Scientist: The target is a 3-hydroxyacyl-ACP dehydratase FabZ family protein from Bdellovibrionota.

Target sequence: MLETILNNIPQREPFLFIENIVERSEDSITTSKKLTGEEDFFRGHFPGRPVFPGVLMCEAIFQTGALLMALKGQSAGNNKTAVVSRIQNAKFKNMAKPGDLLMITVDFVETLANASFMKGKITSNGKTVMSIEFAATLVENGDV

Starting nanobody, numbered sequentially along the chain: EVQLVESGGGLVQAGGSLRLSCVASGITGDIKIMAWYRQPPGNERDWVATISDQFKEYADSVKGRFTVSRDNAKNTLYLQMNSLEPEDTATYYCWDHDRDIWGQGTLVTVSS

In silico complex, binder last:
Amino acid sequence: MLETILNNIPQREPFLFIENIVERSEDSITTSKKLTGEEDFFRGHFPGRPVFPGVLMCEAIFQTGALLMALKGQSAGNNKTAVVSRIQNAKFKNMAKPGDLLMITVDFVETLANASFMKGKITSNGKTVMSIEFAATLVENGDV
Amino acid sequence: EVQLVESGGGLVQAGGSLRLSCVASGITGDIKIMAWYRQPPGNERDWVATISDQFKEYADSVKGRFTVSRDNAKNTLYLQMNSLEPEDTATYYCWDHDRDIWGQGTLVTVSS
């Protein structure tokens, strides 16, 4: 599970925010992140009141989207990197905190002009934590 | 409509074991991701365990003591709870992730 993630996306600790593949299909993937409270960003966000930062929620979604792209087009993809090219309609509906299991789902929508358009959602405790629309492209590793 | 019904709750002594069941009825497609949550008296609902075909994960407070499993032929989710502690006292709920539906809950009381 983690080995598949590490083989298909370039991010590593301390900037890796997905831990397992929970479910996948041709056009959808769900990953997970267990929030323990020991993550270093909780020391600053916020002292005495730990809340998982919204921008890191976006990054977890983007890493999941990159994983979906790699698994869909993987027959050739050993020297390419997924880069986010568009972010739209980010909605933050509920907080996530230590003890939560985050379920990060990305659905492929379509490819237009060499970009993959996707929808992302994080759920926890039976509630939507956030949703977002975004696009990413595969670029040659030398172009990043 | 898919409905979830939990059962198997009750009163048990500390150190004891209990097995909860959650039967899904009205199935019109695959059940992929299921979870157990619990709400201790007077407290927020806490995550307990999640299962899919290739994935199981547990809250740290129950890891090693609780085992989540399911029988796809019966559309039934189970939670085997061993070495129960008074802190495990709660109403236990099952949840279908993709359909976003909850059962009505089953009460577990662990006496000291």

Colleague: All structures here are computed, and so is every verdict on whether a mutation helps, hurts or leaves binding alone; nothing is measured.

Scientist: What happens with S52→R, in the nanobody's CDR2?

Colleague: The modelled interface deteriorates sharply. Serine hydrogen-bonds to the backbone of target V22, in a strand, whereas the arginine variant has no reliable placement on the target. A long, charged side chain probably cannot fit where a small hydroxyl reaches the backbone.

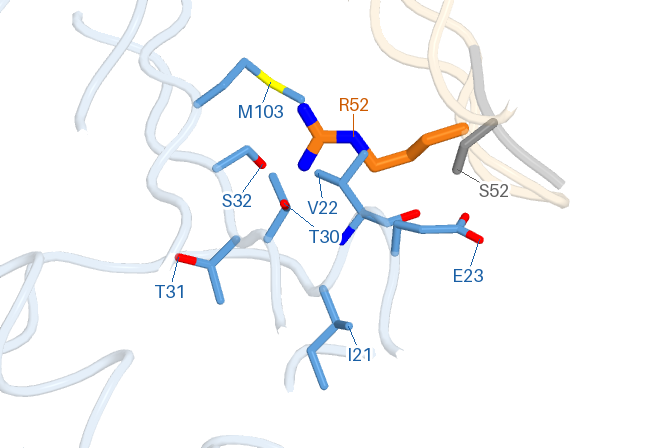
S52→R overlaid on the earlier pose near target I21, V22 and E23, with the old side chain gray, the new one orange and target residues blue. In every panel, a dashed line is a polar contact in that particular model; the description keeps to bonds found in a majority of the models.

Scientist: And I33→H, in CDR1?

Colleague: The predicted effect is strongly negative. Isoleucine lies against target V22, E23, T30 and M103, and with histidine the binding geometry becomes uncertain. I infer that a polar ring is a poor substitute for a branched hydrocarbon beside valine and methionine.

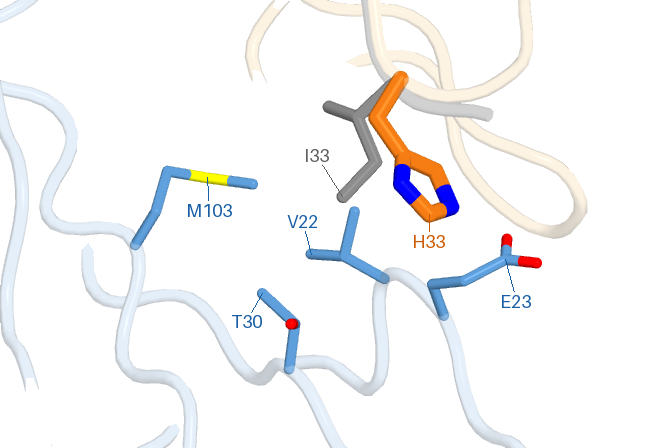
I33→H overlaid on the earlier pose, with target V22, E23, T30 and M103.

Scientist: How does E57→I fare, in CDR2?

Colleague: The modelled interaction gets much weaker. The glutamate rests against target K34, and the isoleucine variant finds no convincing arrangement. Losing a negative charge beside that lysine may be the cause, although the original contact is packing, not a defined salt bridge.

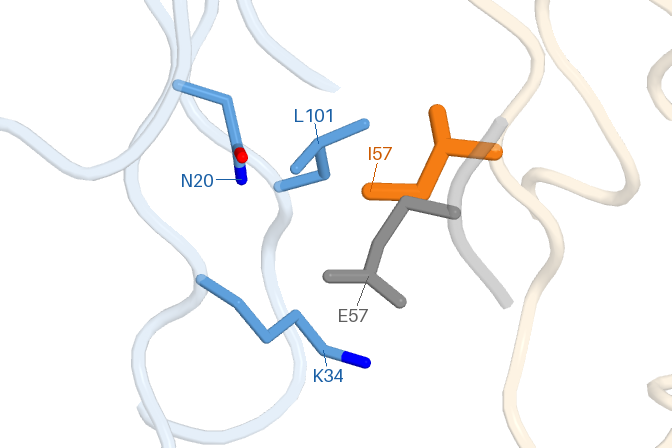
E57→I, with target N20, K34 and L101.

Scientist: What about K32→R, in CDR1?

Colleague: The predicted effect is essentially neutral. Arginine leans on target E23 just as lysine does, and both are long and positive, which suits an acidic neighbor. The starting design remains the running best.

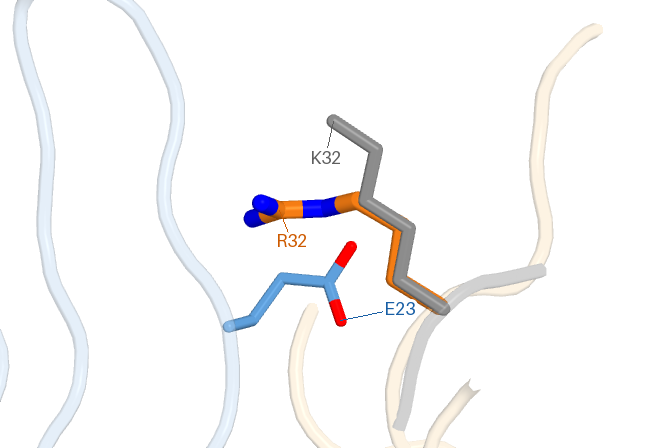
K32→R, with target E23.

Scientist: What does H97→F do, in CDR3?

Colleague: The modelled interface improves. Histidine touches target M103 and hydrogen-bonds to T123; phenylalanine gives up that bond but packs against target T30, M103 and T123. The nonpolar ring seems a better match for methionine and the threonine methyl groups.

Elsewhere, binder R45 gains a backbone hydrogen bond with target N125 and binder W95 reaches target T123, while binder F55 loses contact with target S32. H97→F is carried forward in the running best.

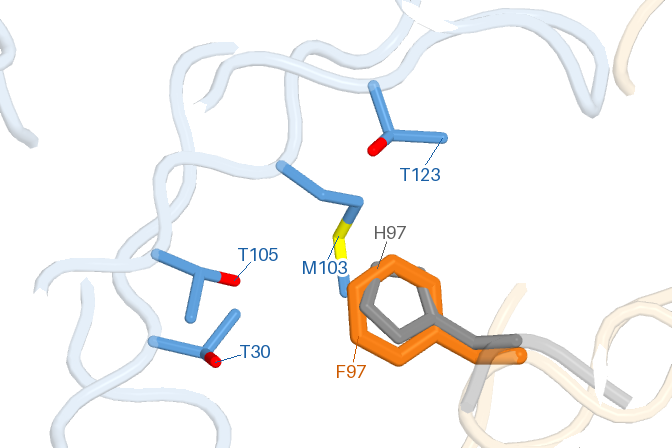
H97→F, with target T30, M103, T105 and T123.

Scientist: From there, what of F55→S, in CDR2?

Colleague: The modelled interaction becomes far weaker. Phenylalanine covers target N20, V22 and L101, while serine only grazes N20, I21 and V22. The neighbors rearrange: binder Q54 meets target E23, binder E57 trades target K34 for N20 and a hydrogen bond to S32, and binder T50 leaves target L101. Those new contacts apparently cannot replace a broad ring over hydrophobic side chains.

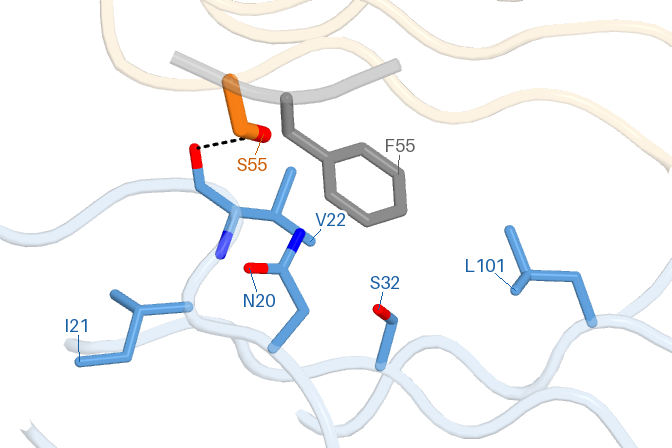
F55→S, with target N20, I21, V22, S32 and L101.

Scientist: What about S52→G, in CDR2?

Colleague: Here the predicted effect is negative. Glycine has no hydroxyl to bond with the backbone of target V22 and makes no lasting contact. Binder R45 also loses its bond to target N125, binder F55 slips off target L101, and binder D98 comes close to the like charge of target E23. The serine may help hold the surrounding contacts in register.

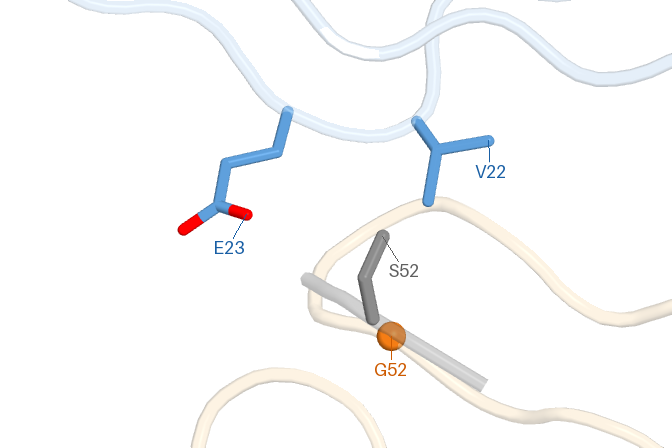
S52→G, with target V22 and E23.

Scientist: And K32→S, in CDR1?

Colleague: The modelled interface deteriorates badly. Lysine lies against target E23, and with serine the complex has no dependable pose. Since arginine is tolerated, length, positive charge or both probably matter here.

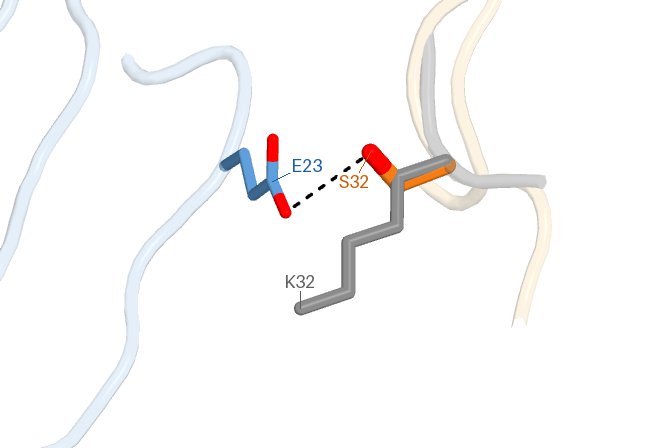
K32→S, with target E23.

Scientist: What does S52→R do with F97 present?

Colleague: Its predicted effect is again strongly negative. The serine's bond to the backbone of target V22 is lost, and no trustworthy pose emerges. The CDR3 mutation evidently does not offset the apparent misfit in CDR2.

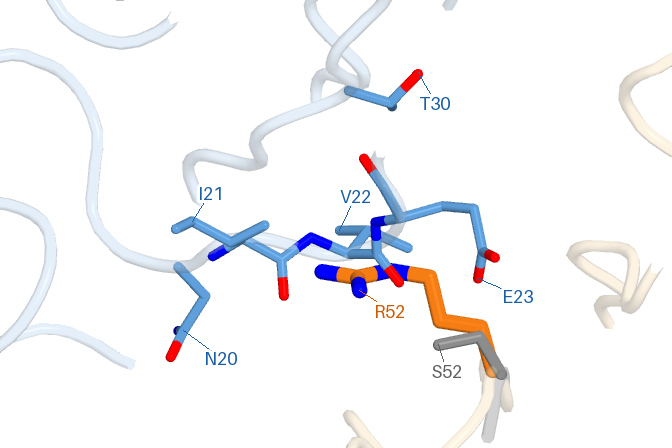
S52→R overlaid on the earlier pose, with target N20, I21, V22, E23 and T30.

Scientist: How about W95→Y, in CDR3?

Colleague: The modelled interaction gets weaker. Tryptophan spans target T123 and the loop residue G126, but tyrosine keeps only G126. Binder F97 also loses target T123, binder W102 loses target G126, and binder R45 no longer bonds to target N125. The larger double ring seems to support this whole cluster.

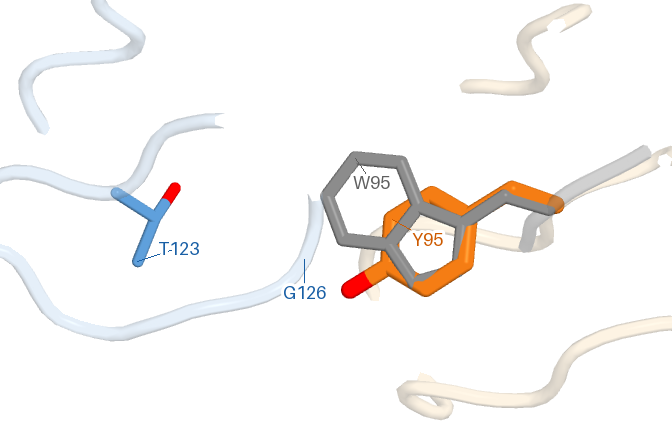
W95→Y, with target T123 and G126.

Scientist: And S52→V, in CDR2?

Colleague: A large deterioration of the modelled interface follows, leaving no well-defined pose. Valine is fairly small, but it is branched and cannot replace serine's hydrogen bond to the backbone of target V22. Modest size alone does not appear sufficient.

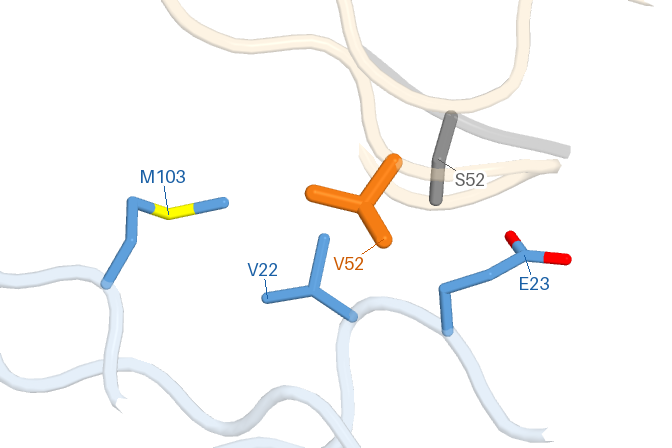
S52→V overlaid on the earlier pose, with target V22, E23 and M103.

Scientist: What comes of F97→M, in CDR3?

Colleague: The predicted effect is negative. Of phenylalanine's partners, target T30, M103 and T123, methionine retains only M103. Binder F55 regains target S32, but binder R45 loses its bond to target N125. A flexible hydrophobic chain probably covers this patch less well than a flat ring.

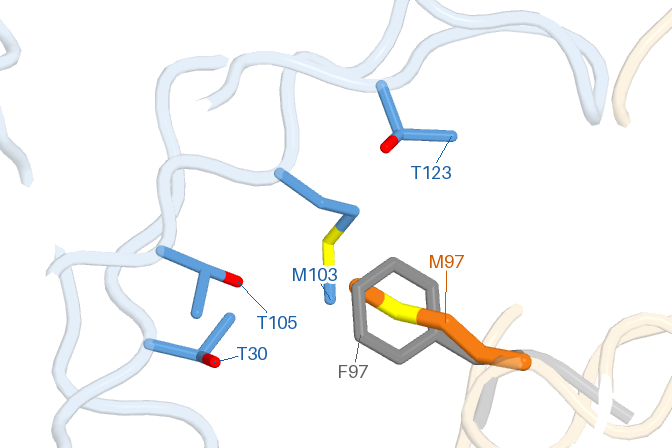
F97→M, with target T30, M103, T105 and T123.

Scientist: What about Q54→I, in CDR2?

Colleague: With that mutation the modelled interaction gets stronger. Glutamine merely brushes target M1, whereas isoleucine settles against target I21 and V22. The gain plausibly comes from giving two hydrophobic strand residues a hydrophobic partner. I54 joins F97 in the running best.

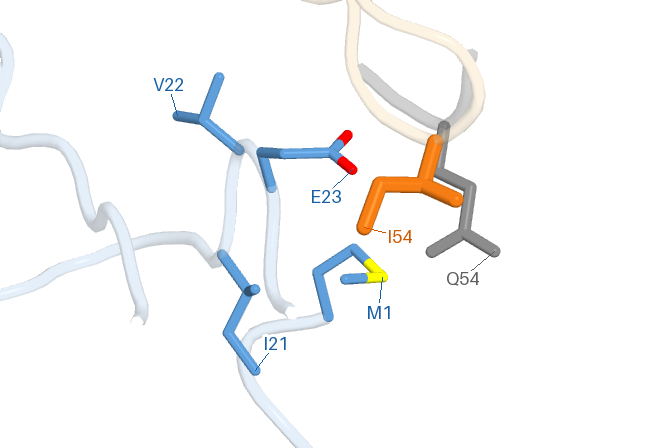
Q54→I, with target M1, I21, V22 and E23.

Scientist: How does F97→V fare on that background?

Colleague: The modelled interface deteriorates severely. In the running best, the ring contacts target M103 and T123; with valine, the nanobody cannot be placed with confidence. Valine is probably too short to bridge them. Together with the methionine result, this suggests that shape and reach count alongside hydrophobicity.

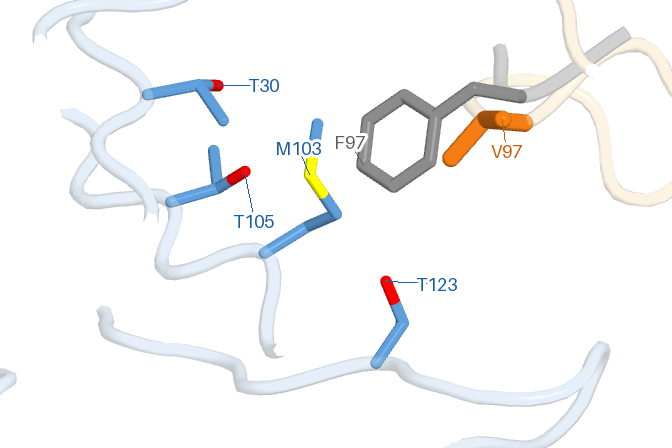
F97→V, with target T30, M103, T105 and T123.

Scientist: And D98→H, in CDR3?

Colleague: The predicted effect is positive. Aspartate has no consistent partner, while histidine both hydrogen-bonds to target E23 and packs against it, and binder K32 gives up its own contact there. Replacing an acid with a hydrogen-bond donor near a glutamate is a likely reason for the gain. The running best now carries H98 as well.

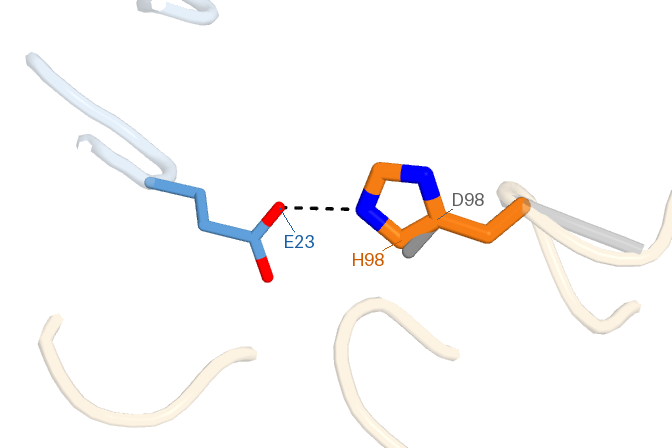
D98→H, with target E23.

Scientist: What does W95→L do, in CDR3?

Colleague: The modelled interaction weakens. Tryptophan lies across target T123 and G126, and leucine hardly reaches G126. Binder K32 returns to target E23 and binder I54 picks up target M1, while binder F55 loses target S32. As with tyrosine, the smaller side chain seems unable to span strand and loop.

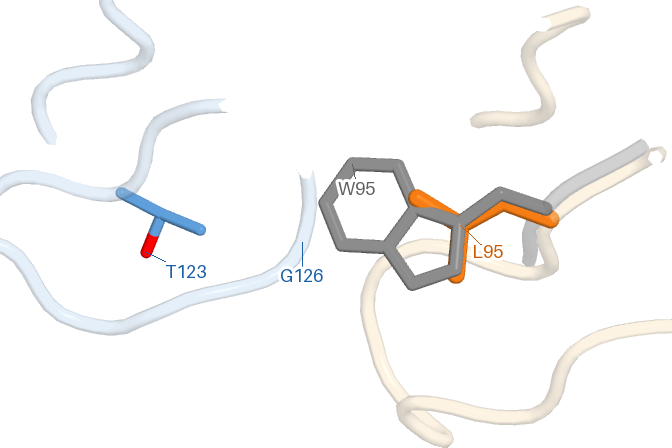
W95→L, with target T123 and G126.

Scientist: What about S52→Y, in CDR2?

Colleague: The effect is predicted to be strongly negative. Serine now packs against target V22 as well as bonding to its backbone, and the tyrosine variant has no credible pose. Tyrosine has a hydroxyl too, but at the end of a bulky ring, presumably too far out to make the same bond.

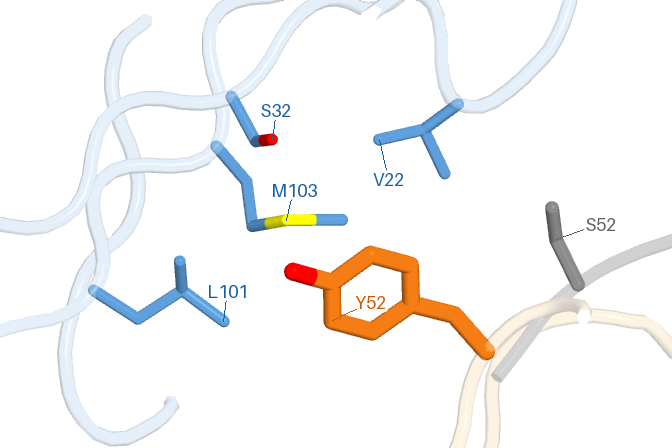
S52→Y, with target V22, S32, L101 and M103.

Scientist: And I33→H, with I54, F97 and H98 in place?

Colleague: The modelled interface again deteriorates greatly. Isoleucine contacts target V22, E23 and M103, and histidine leaves the pose unresolved. The same result on two backgrounds suggests a preference of this largely nonpolar spot itself.

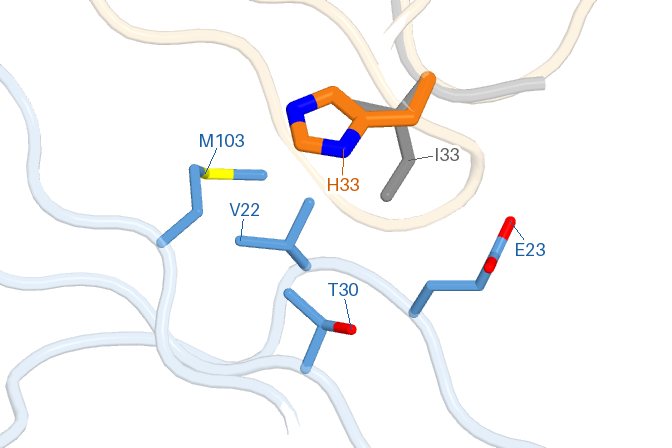
I33→H overlaid on the earlier pose, with target V22, E23, T30 and M103.

Scientist: Which design is best overall?

Colleague: The one combining Q54→I, H97→F and D98→H. Its modelled interaction is far stronger than that of the starting design, and its interface is confidently predicted.

Its sequence: EVQLVESGGGLVQAGGSLRLSCVASGITGDIKIMAWYRQPPGNERDWVATISDIFKEYADSVKGRFTVSRDNAKNTLYLQMNSLEPEDTATYYCWDFHRDIWGQGTLVTVSS

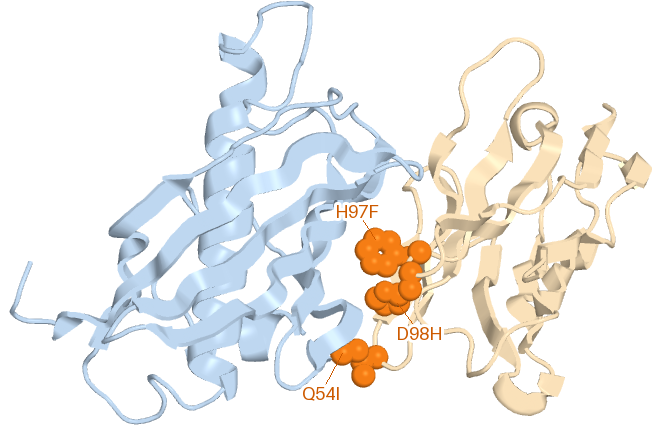
The whole final complex, with the target pale blue, the binder pale orange and the side chains that differ from the start as orange spheres.

Scientist: So what does this target want from a binder?

Colleague: The predictions favor nonpolar cover for its strands: binder I33 on target V22 and M103, I54 on target I21 and V22, and F55 on target V22 and L101. In CDR3 they favor broad rings, with F97 across target M103 and T123, and W95 across target T123 and G126.

Among the polar contacts, they favor serine at binder position 52, for the backbone of target V22, and histidine at 98, for target E23. Binder E57 is best kept beside target K34. Position 32 prefers a long, positive side chain, though that was examined only before H98 took over the E23 contact.

The framework contributes in the model too, without any mutation testing it: binder Y37 and W102 meet the target's N125 loop, W47 lies on target K34 and L101, and D60 and E44 form salt bridges with target K34 and K97, respectively.

The predictions argue against enlarging or removing the binder's serine at 52, putting histidine at 33 or isoleucine at 57, shortening 32 to serine, and swapping the rings at 55, 95 or 97 for smaller or more flexible side chains.